# Minibinder mutations against an archaeal phosphoesterase

The target was a phosphoesterase from Candidatus Helarchaeota archaeon.

Target sequence: MGNTIKLGLIADTHIPTRARELPARLFEIFRDVDHIIHAGDYVNYTVIEELQKIAPMTGCYGNMDPTILKNKLTKVATLKIEKRIIKVIHDLGWGSRIKKLQKSGQFDVLVYGHTHKPSIKKEKNLILINPGSAPNAFMTSNSVGILYITPENIDCEILNYHCLKAGGFLLP

Starting binder: MRRWKLIELEASPYSDLRPPRSPAALEAVARRLLSPERYAAQKAVIRRVAREEGLEAALDLIKDLANGGEPVRQRLTFREEED

This is the structural model for those sequences.
Amino acid sequence: MGNTIKLGLIADTHIPTRARELPARLFEIFRDVDHIIHAGDYVNYTVIEELQKIAPMTGCYGNMDPTILKNKLTKVATLKIEKRIIKVIHDLGWGSRIKKLQKSGQFDVLVYGHTHKPSIKKEKNLILINPGSAPNAFMTSNSVGILYITPENIDCEILNYHCLKAGGFLLP
Amino acid sequence: MRRWKLIELEASPYSDLRPPRSPAALEAVARRLLSPERYAAQKAVIRRVAREEGLEAALDLIKDLANGGEPVRQRLTFREEED
Repeated sequence: MGNTIKLGLIADTHIPTRARELPARLFEIFRDVDHIIHAGDYVNYTVIEELQKIAPMTGCYGNMDPTILKNKLTKVATLKIEKRIIKVIHDLGWGSRIKKLQKSGQFDVLVYGHTHKPSIKKEKNLILINPGSAPNAFMTSNSVGILYITPENIDCEILNYHCLKAGGFLLP
Repeated sequence: MRRWKLIELEASPYSDLRPPRSPAALEAVARRLLSPERYAAQKAVIRRVAREEGLEAALDLIKDLANGGEPVRQRLTFREEED
């Protein structure tokens, strides 16, 4: 029986431009992942440094990322886990970019961002997952994703949560 | 030929709740899902989120509080089809 490989999915962090820091609970949720995928709009390199304290990271850049990050990252990232091919792109462009990516070769999962809206979909032979935004500057609710990869299955999980300050919103 | 088939879905708690259409409907959901003590403690923040971020965002907060502050999870399992 093969091992389950866990991938942490995060996107649209917008630090420090829209939020001050990564949510504290993120580090607990991603504690035991084997790899992290960031689907763009970081926008400070410190986000990469903080995530890399948890696990190795693969990422694409998004529209809001500065030139220094765009030079270090690619518009489309590819990660191969076992026999599975995962591609990462920030903006689907109304779906037209999916067809372009499929022309370059078959792949199993497309991780994306941009909309700040968590989503898990299947289209024909492709699994599409958007982890949403964490920290989410427009809502108090954060979201991240986890992929679980085994020889036979791919599990997609979305986690929604609030990182409210102690003393008012969340109970211990 | 075919690659992925959805074989299992684990829905989050409260996934069947519909977005409230009014602040009164939102407050009714809060009173139903939260203990009286917790509702009293959190009603001001619930109202503020509803005002500033909308009723749907406030419902998400109520679900989180009702779930003991644990993340609300949804998980889908896709199995590769065998031909």

All structures and effects described here came from structure prediction, not measurement, and real binding may differ.

1. With D64→I/Q74→T, predicted binding went up. In binder helix 3, D64 had hydrogen-bonded to target H162, whereas I64 lay against target N160, Y161 and H162. Position 74, in strand 2, kept its backbone hydrogen bond to target I158. A nonpolar side chain may have suited the ring-rich patch better than a carboxylate, although neither mutation was tested alone. This variant became the baseline.

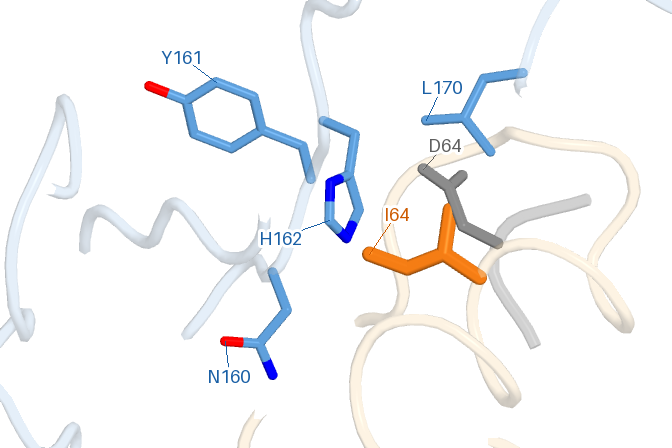
D64→I beside target N160, Y161 and H162, with the old side chain gray, the new one orange and target residues blue. The close-ups each come from a single predicted structure, whose polar contacts are dashed; only those that persist from model to model count as bonds in the text.

2. Variant L61→W/L76→V gave a loss in predicted affinity. L61 in helix 3 had only grazed target H162, while tryptophan reached target M139, T140, H162 and L171. V76 in strand 2 retained leucine's contacts with target I120 and C156, and binder E52 left target F138. The extra aromatic contact brought no net benefit, and the pair was dropped.

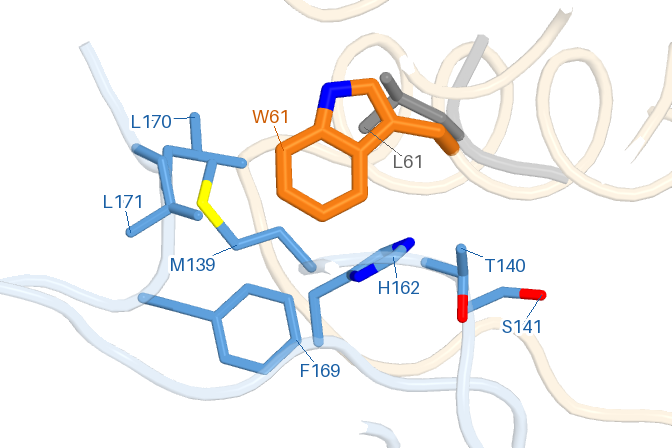
L61→W among target M139, T140, H162 and L171.

3. Mutant R75→N/T77→N showed greatly diminished binding in the model. In strand 2, R75 had formed a salt bridge to target D155 and rested on Y148 and E157; N75 kept only E157. N77 lost threonine's hydrogen bond to target D155 and its contact with N153. Removing both polar interactions with this aspartate probably explained the drop.

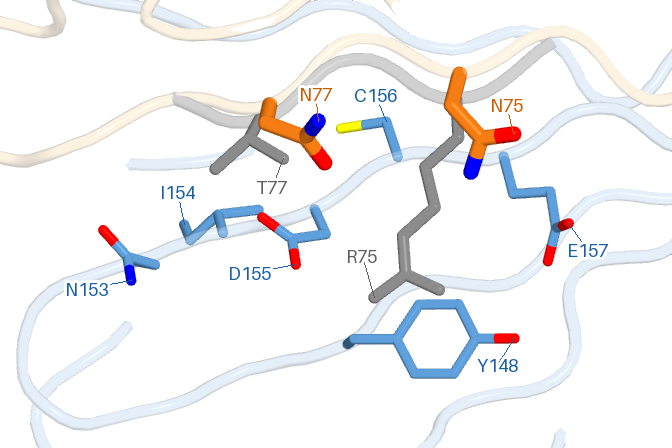
R75→N/T77→N opposite target Y148, N153, D155 and E157.

4. With E53→V/I64→L in place, predicted binding stayed about level. Position 53 in helix 2 shifted from target F138 to M139, and L64 only brushed the three target residues that isoleucine had pressed against. A sizeable aliphatic side chain at 64 may have mattered more than its exact fit. The baseline was kept.

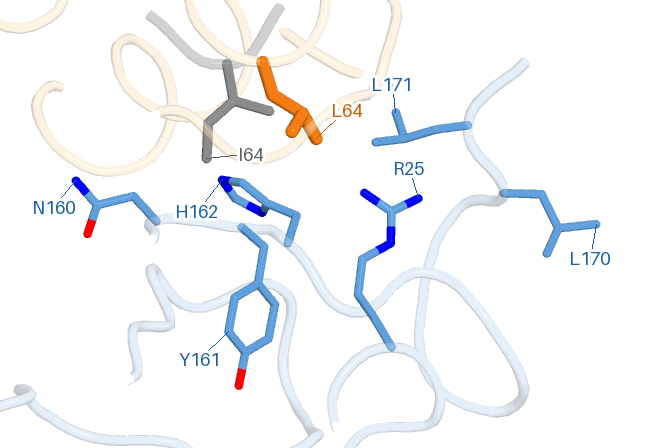
I64→L near target N160, Y161 and H162.

5. R75→E/L76→F was predicted to be a severe impairment. The variant could not be placed reliably on the target, so its contacts were unknown. Glutamate presumably faced repulsion from target D155 and E157, where arginine had supplied a complementary charge, and phenylalanine may have crowded target I120.

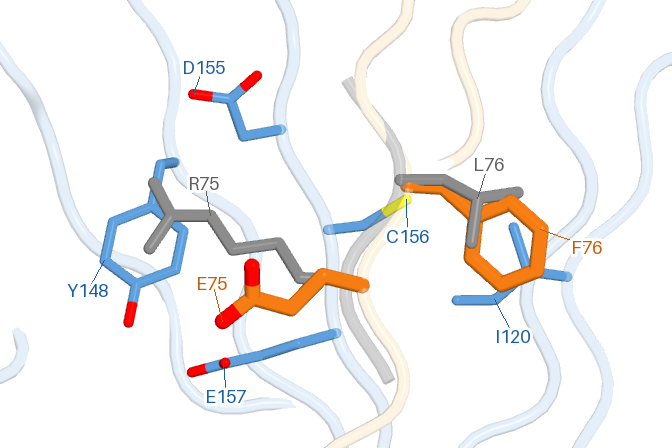
R75→E/L76→F with target I120, Y148, D155 and E157.

6. With R73→H/F78→I, computed binding went down sharply. In strand 2, H73 still touched target E157 and L159 but lacked arginine's salt bridge to E157. F78 had spanned target I120, K122, I127 and C156, of which isoleucine reached only I127. Both the missing charge pair and the underfilled, largely nonpolar patch could have contributed.

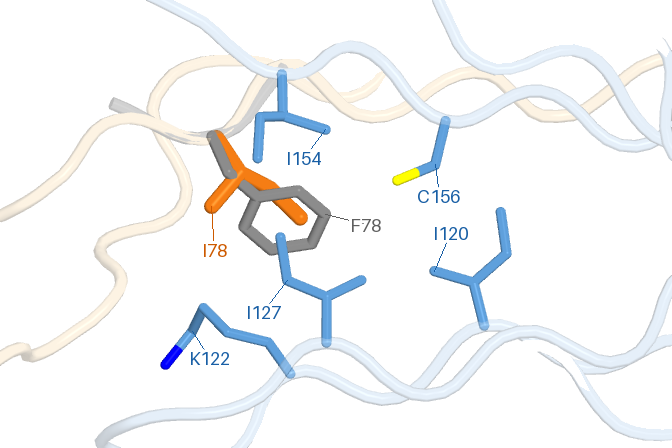
F78→I against target I120, K122, I127 and C156.

7. Variant W4→S/V72→N gave a large loss in predicted affinity. W4 in strand 1 had covered target R84, D108, K122, N125, I127 and I154, whereas serine scarcely reached N125. N72 in strand 2 preserved the backbone pairing with target N160. Loss of the broad indole surface seemed the likelier cause, though it was not isolated.

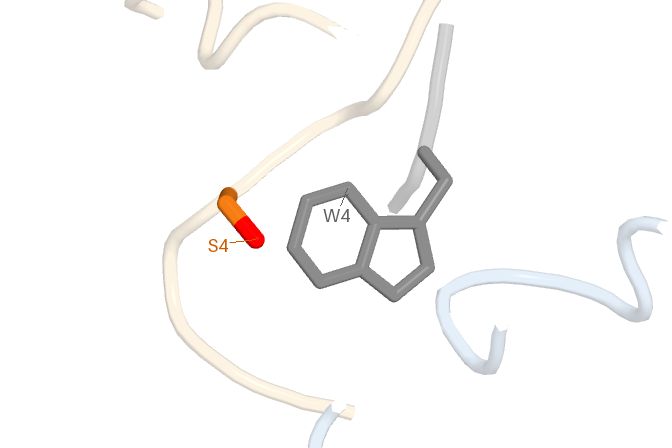
W4→S, with the old binder laid onto the new pose and no target residue close enough to draw.

8. Mutant V72→S/R73→Q had diminished predicted binding. S72 held the backbone bond to target N160, and Q73 stayed on target L159 but made no salt bridge to E157. Several helix contacts also shifted. As in trial 6, the result suggested that a merely polar residue could not replace the positive charge at 73.

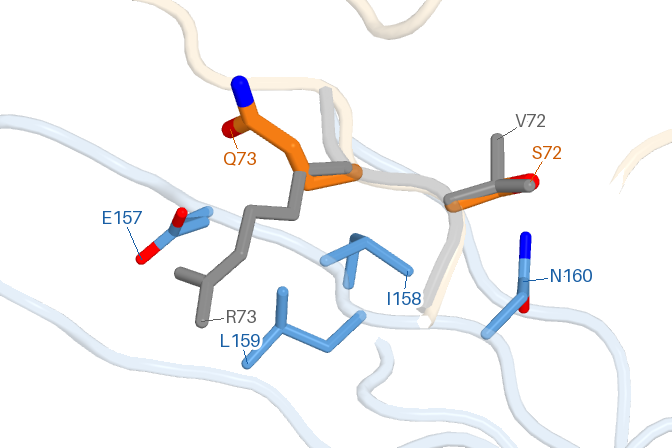
V72→S/R73→Q alongside target E157, L159 and N160.

9. With P71→I/T77→G in place, modelled binding fell steeply. In the loop before strand 2, I71 kept target R25 and L159 but traded Y161 for I29. G77 gave up the hydrogen bond to target D155 and the packing against N153. Removing a proline and adding a glycine may also have loosened the segment that paired with the target's strand.

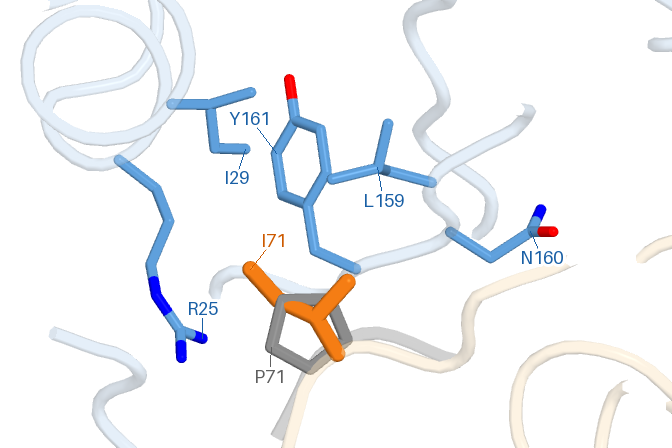
P71→I near target R25, I29, L159 and Y161.

10. D60→W/I64→R came out as a predicted impairment. In helix 3, W60 replaced a hydrogen bond to target S141 with packing against S141 and N160. R64 lost isoleucine's contacts and brought its positive charge close to target R25. Giving up the nonpolar side chain at 64 was a plausible cost, perhaps compounded by repulsion.

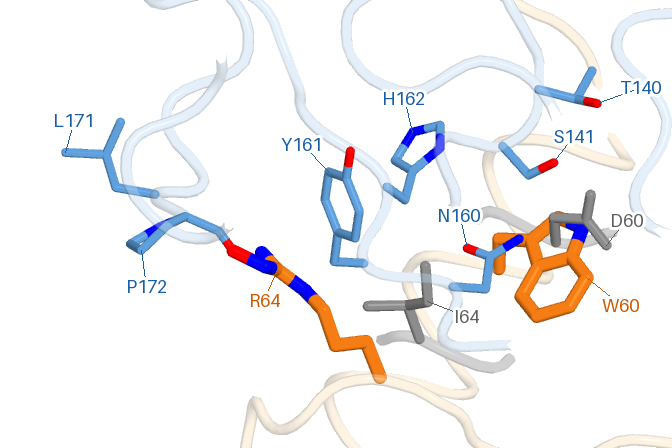
D60→W/I64→R around target S141, N160, Y161 and H162.

11. With M1→A/F78→L, predicted binding went down a long way. The binder's terminal M1 had only skimmed target Q106 and N125, and alanine made no lasting contact. L78 kept target K122, I127 and the backbone bond to I154 but fell short of I120 and C156. Together with trial 6, this suggested that the site needed the reach of an aromatic ring as well as hydrophobicity.

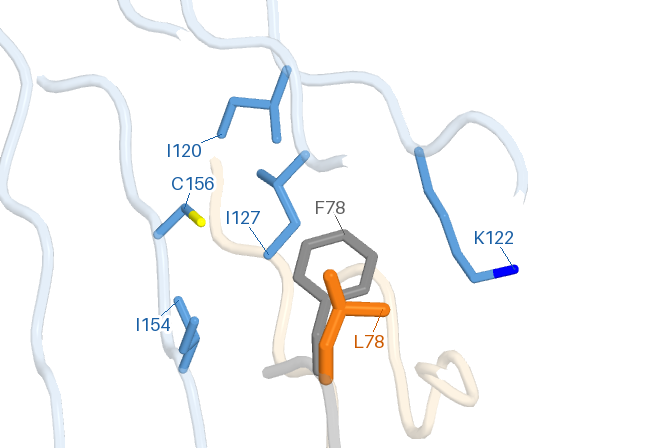
F78→L against target I120, K122, I127 and C156.

12. Variant L61→R/I64→A gave a loss in computed affinity. R61 gained packing and a hydrogen bond with target H162, but A64 withdrew from target N160 and Y161 and hardly met H162. The new polar bond apparently did not offset reducing the nonpolar side chain at 64 to a methyl group, although arginine may have carried its own cost.

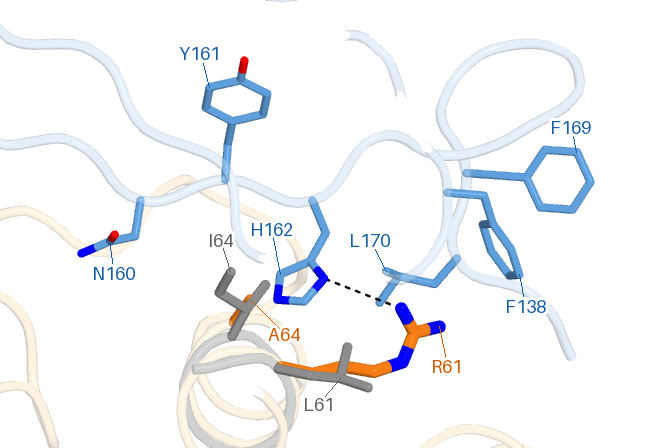
L61→R/I64→A beside target N160, Y161 and H162.

13. Mutant L76→A/E80→D roughly preserved predicted binding. A76 still met target I120 and paired with the backbone of C156, suggesting that leucine's bulk was dispensable. Further along strand 2, the shorter D80 lost the salt bridge to target K83 but kept the one to R84 and the backbone bond to E152. Neither mutation was carried forward.

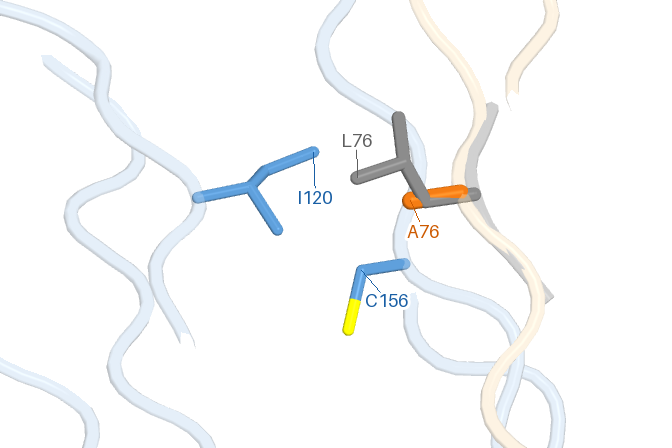
L76→A next to target I120 and C156.

14. With I64→S/T77→Y in place, expected binding fell. The small, polar S64 retained only a glancing contact with target H162. Y77 leaned on target D155 without threonine's hydrogen bond and no longer met N153. Either change could have been responsible, since both positions had been altered in earlier losses.

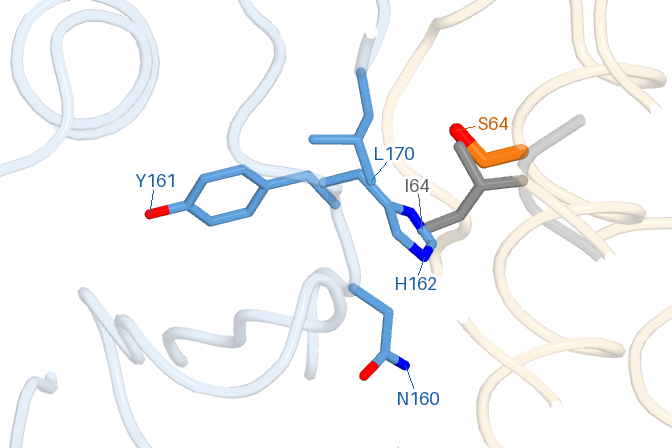
I64→S facing target N160, Y161 and H162.

15. E53→L/I64→R was a probable impairment, according to the model. L53 exchanged firm contact with target F138 for several faint ones. This time R64 lay against target Y161 and H162 and hydrogen-bonded to the H162 backbone. Arginine had now accompanied a loss in two different arrangements, which pointed more to a nonpolar preference at 64 than to repulsion alone.

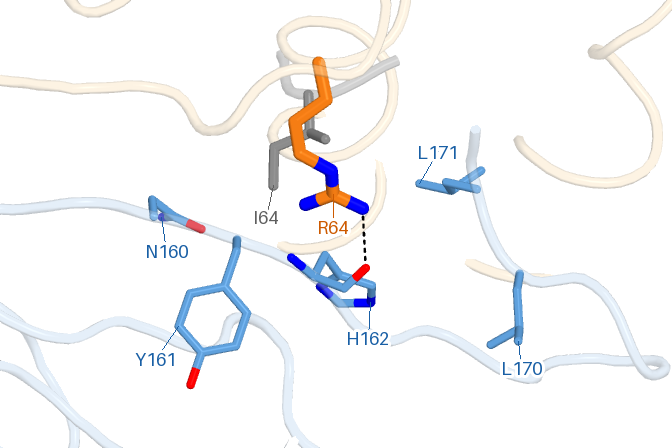
I64→R beside target N160, Y161 and H162.

16. With E10→R/T74→Q, predicted binding went up. E10 in strand 1 had made no stable contact, whereas R10 formed a salt bridge to target D155. Q74 restored the starting residue, with the same backbone bond to target I158. The charge reversal beside an acidic stretch of the target seemed the likelier source of the gain, which came despite lost helix contacts with target F138, S141 and F169. This variant became the baseline.

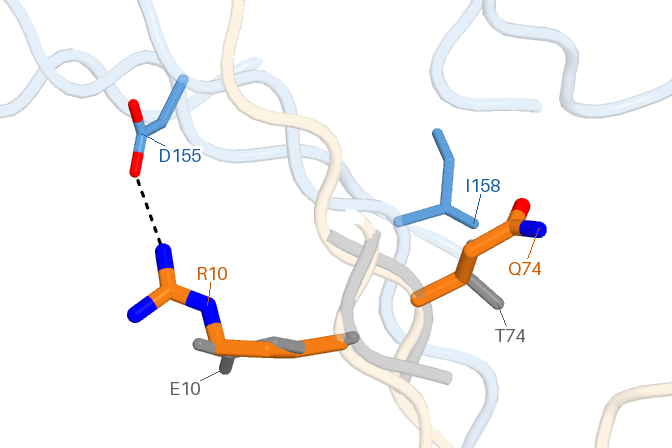
E10→R/T74→Q with target D155 and I158.

17. Variant L65→F/G69→Q gave a large loss in predicted affinity. F65 in helix 3 just reached target L170, where leucine had lacked a steady partner, and Q69 kept the loop's backbone hydrogen bond to target R25. The contacts did not explain the drop. The loop may have needed a backbone shape that glycine adopts more easily.

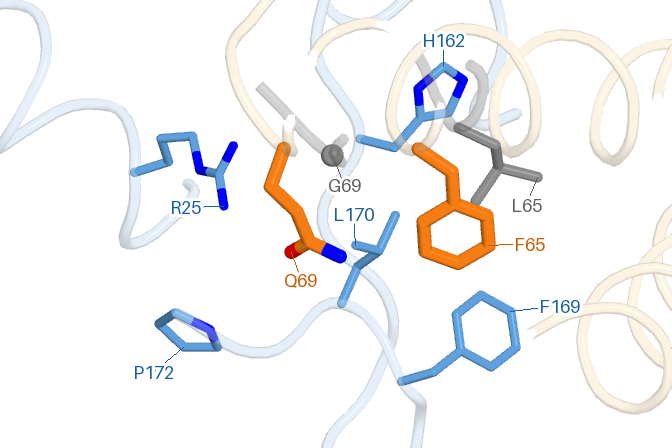
L65→F/G69→Q near target R25, F169 and L170.

18. With Q42→D/Q74→T in place, modelled binding stayed about level. In helix 2, the shorter D42 largely let go of target F169. T74 maintained the backbone pairing with target I158, and binder D60 regained its hydrogen bond to target S141. Neither side chain appeared critical, unless their effects cancelled, and the baseline was retained.

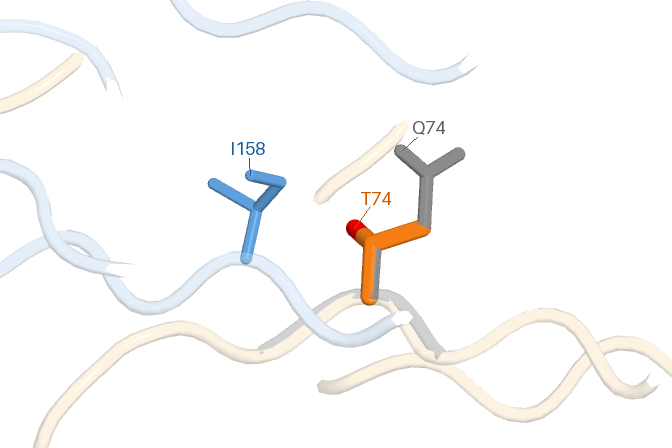
Q74→T beside target I158.

The best design was the one from trial 16. It differed from the start by E10→R/D64→I, position 74 having returned to glutamine, and its predicted binding was far better, with a confidently modelled interface.

Final binder: MRRWKLIELRASPYSDLRPPRSPAALEAVARRLLSPERYAAQKAVIRRVAREEGLEAALDLIKILANGGEPVRQRLTFREEED

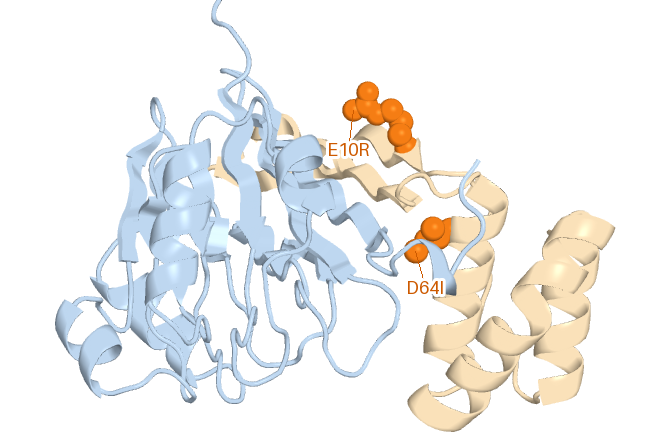
The final complex, with the target pale blue, the binder pale orange and the side chains of E10→R/D64→I as orange spheres.

The predictions favored a binder whose strand 2, from V72 to E80, paired backbone to backbone with target E152 to N160. Along that strand, the acidic target residues D155 and E157 were best met by arginines at binder positions 10, 73 and 75 and a hydrogen-bonding threonine at 77. Large aromatics, W4 and F78, covered the patch around target I127. A sizeable aliphatic residue at 64, isoleucine or perhaps leucine, suited target Y161 and H162, and either acidic residue at 80 could pair with target R84. Because mutations came in pairs, each of these assignments remained an inference.

The predictions disfavored shrinking the two aromatics, neutralizing or reversing the positive charges at 73 and 75, replacing T77, and placing small or charged residues at 64. Variants that replaced loop residues G69 or P71 also fared badly, and those adding tryptophan at 60 or 61 gained contacts there while losing predicted affinity. There appeared to be more freedom at positions 42 and 74, and at 76, where a side chain as small as alanine was tolerated.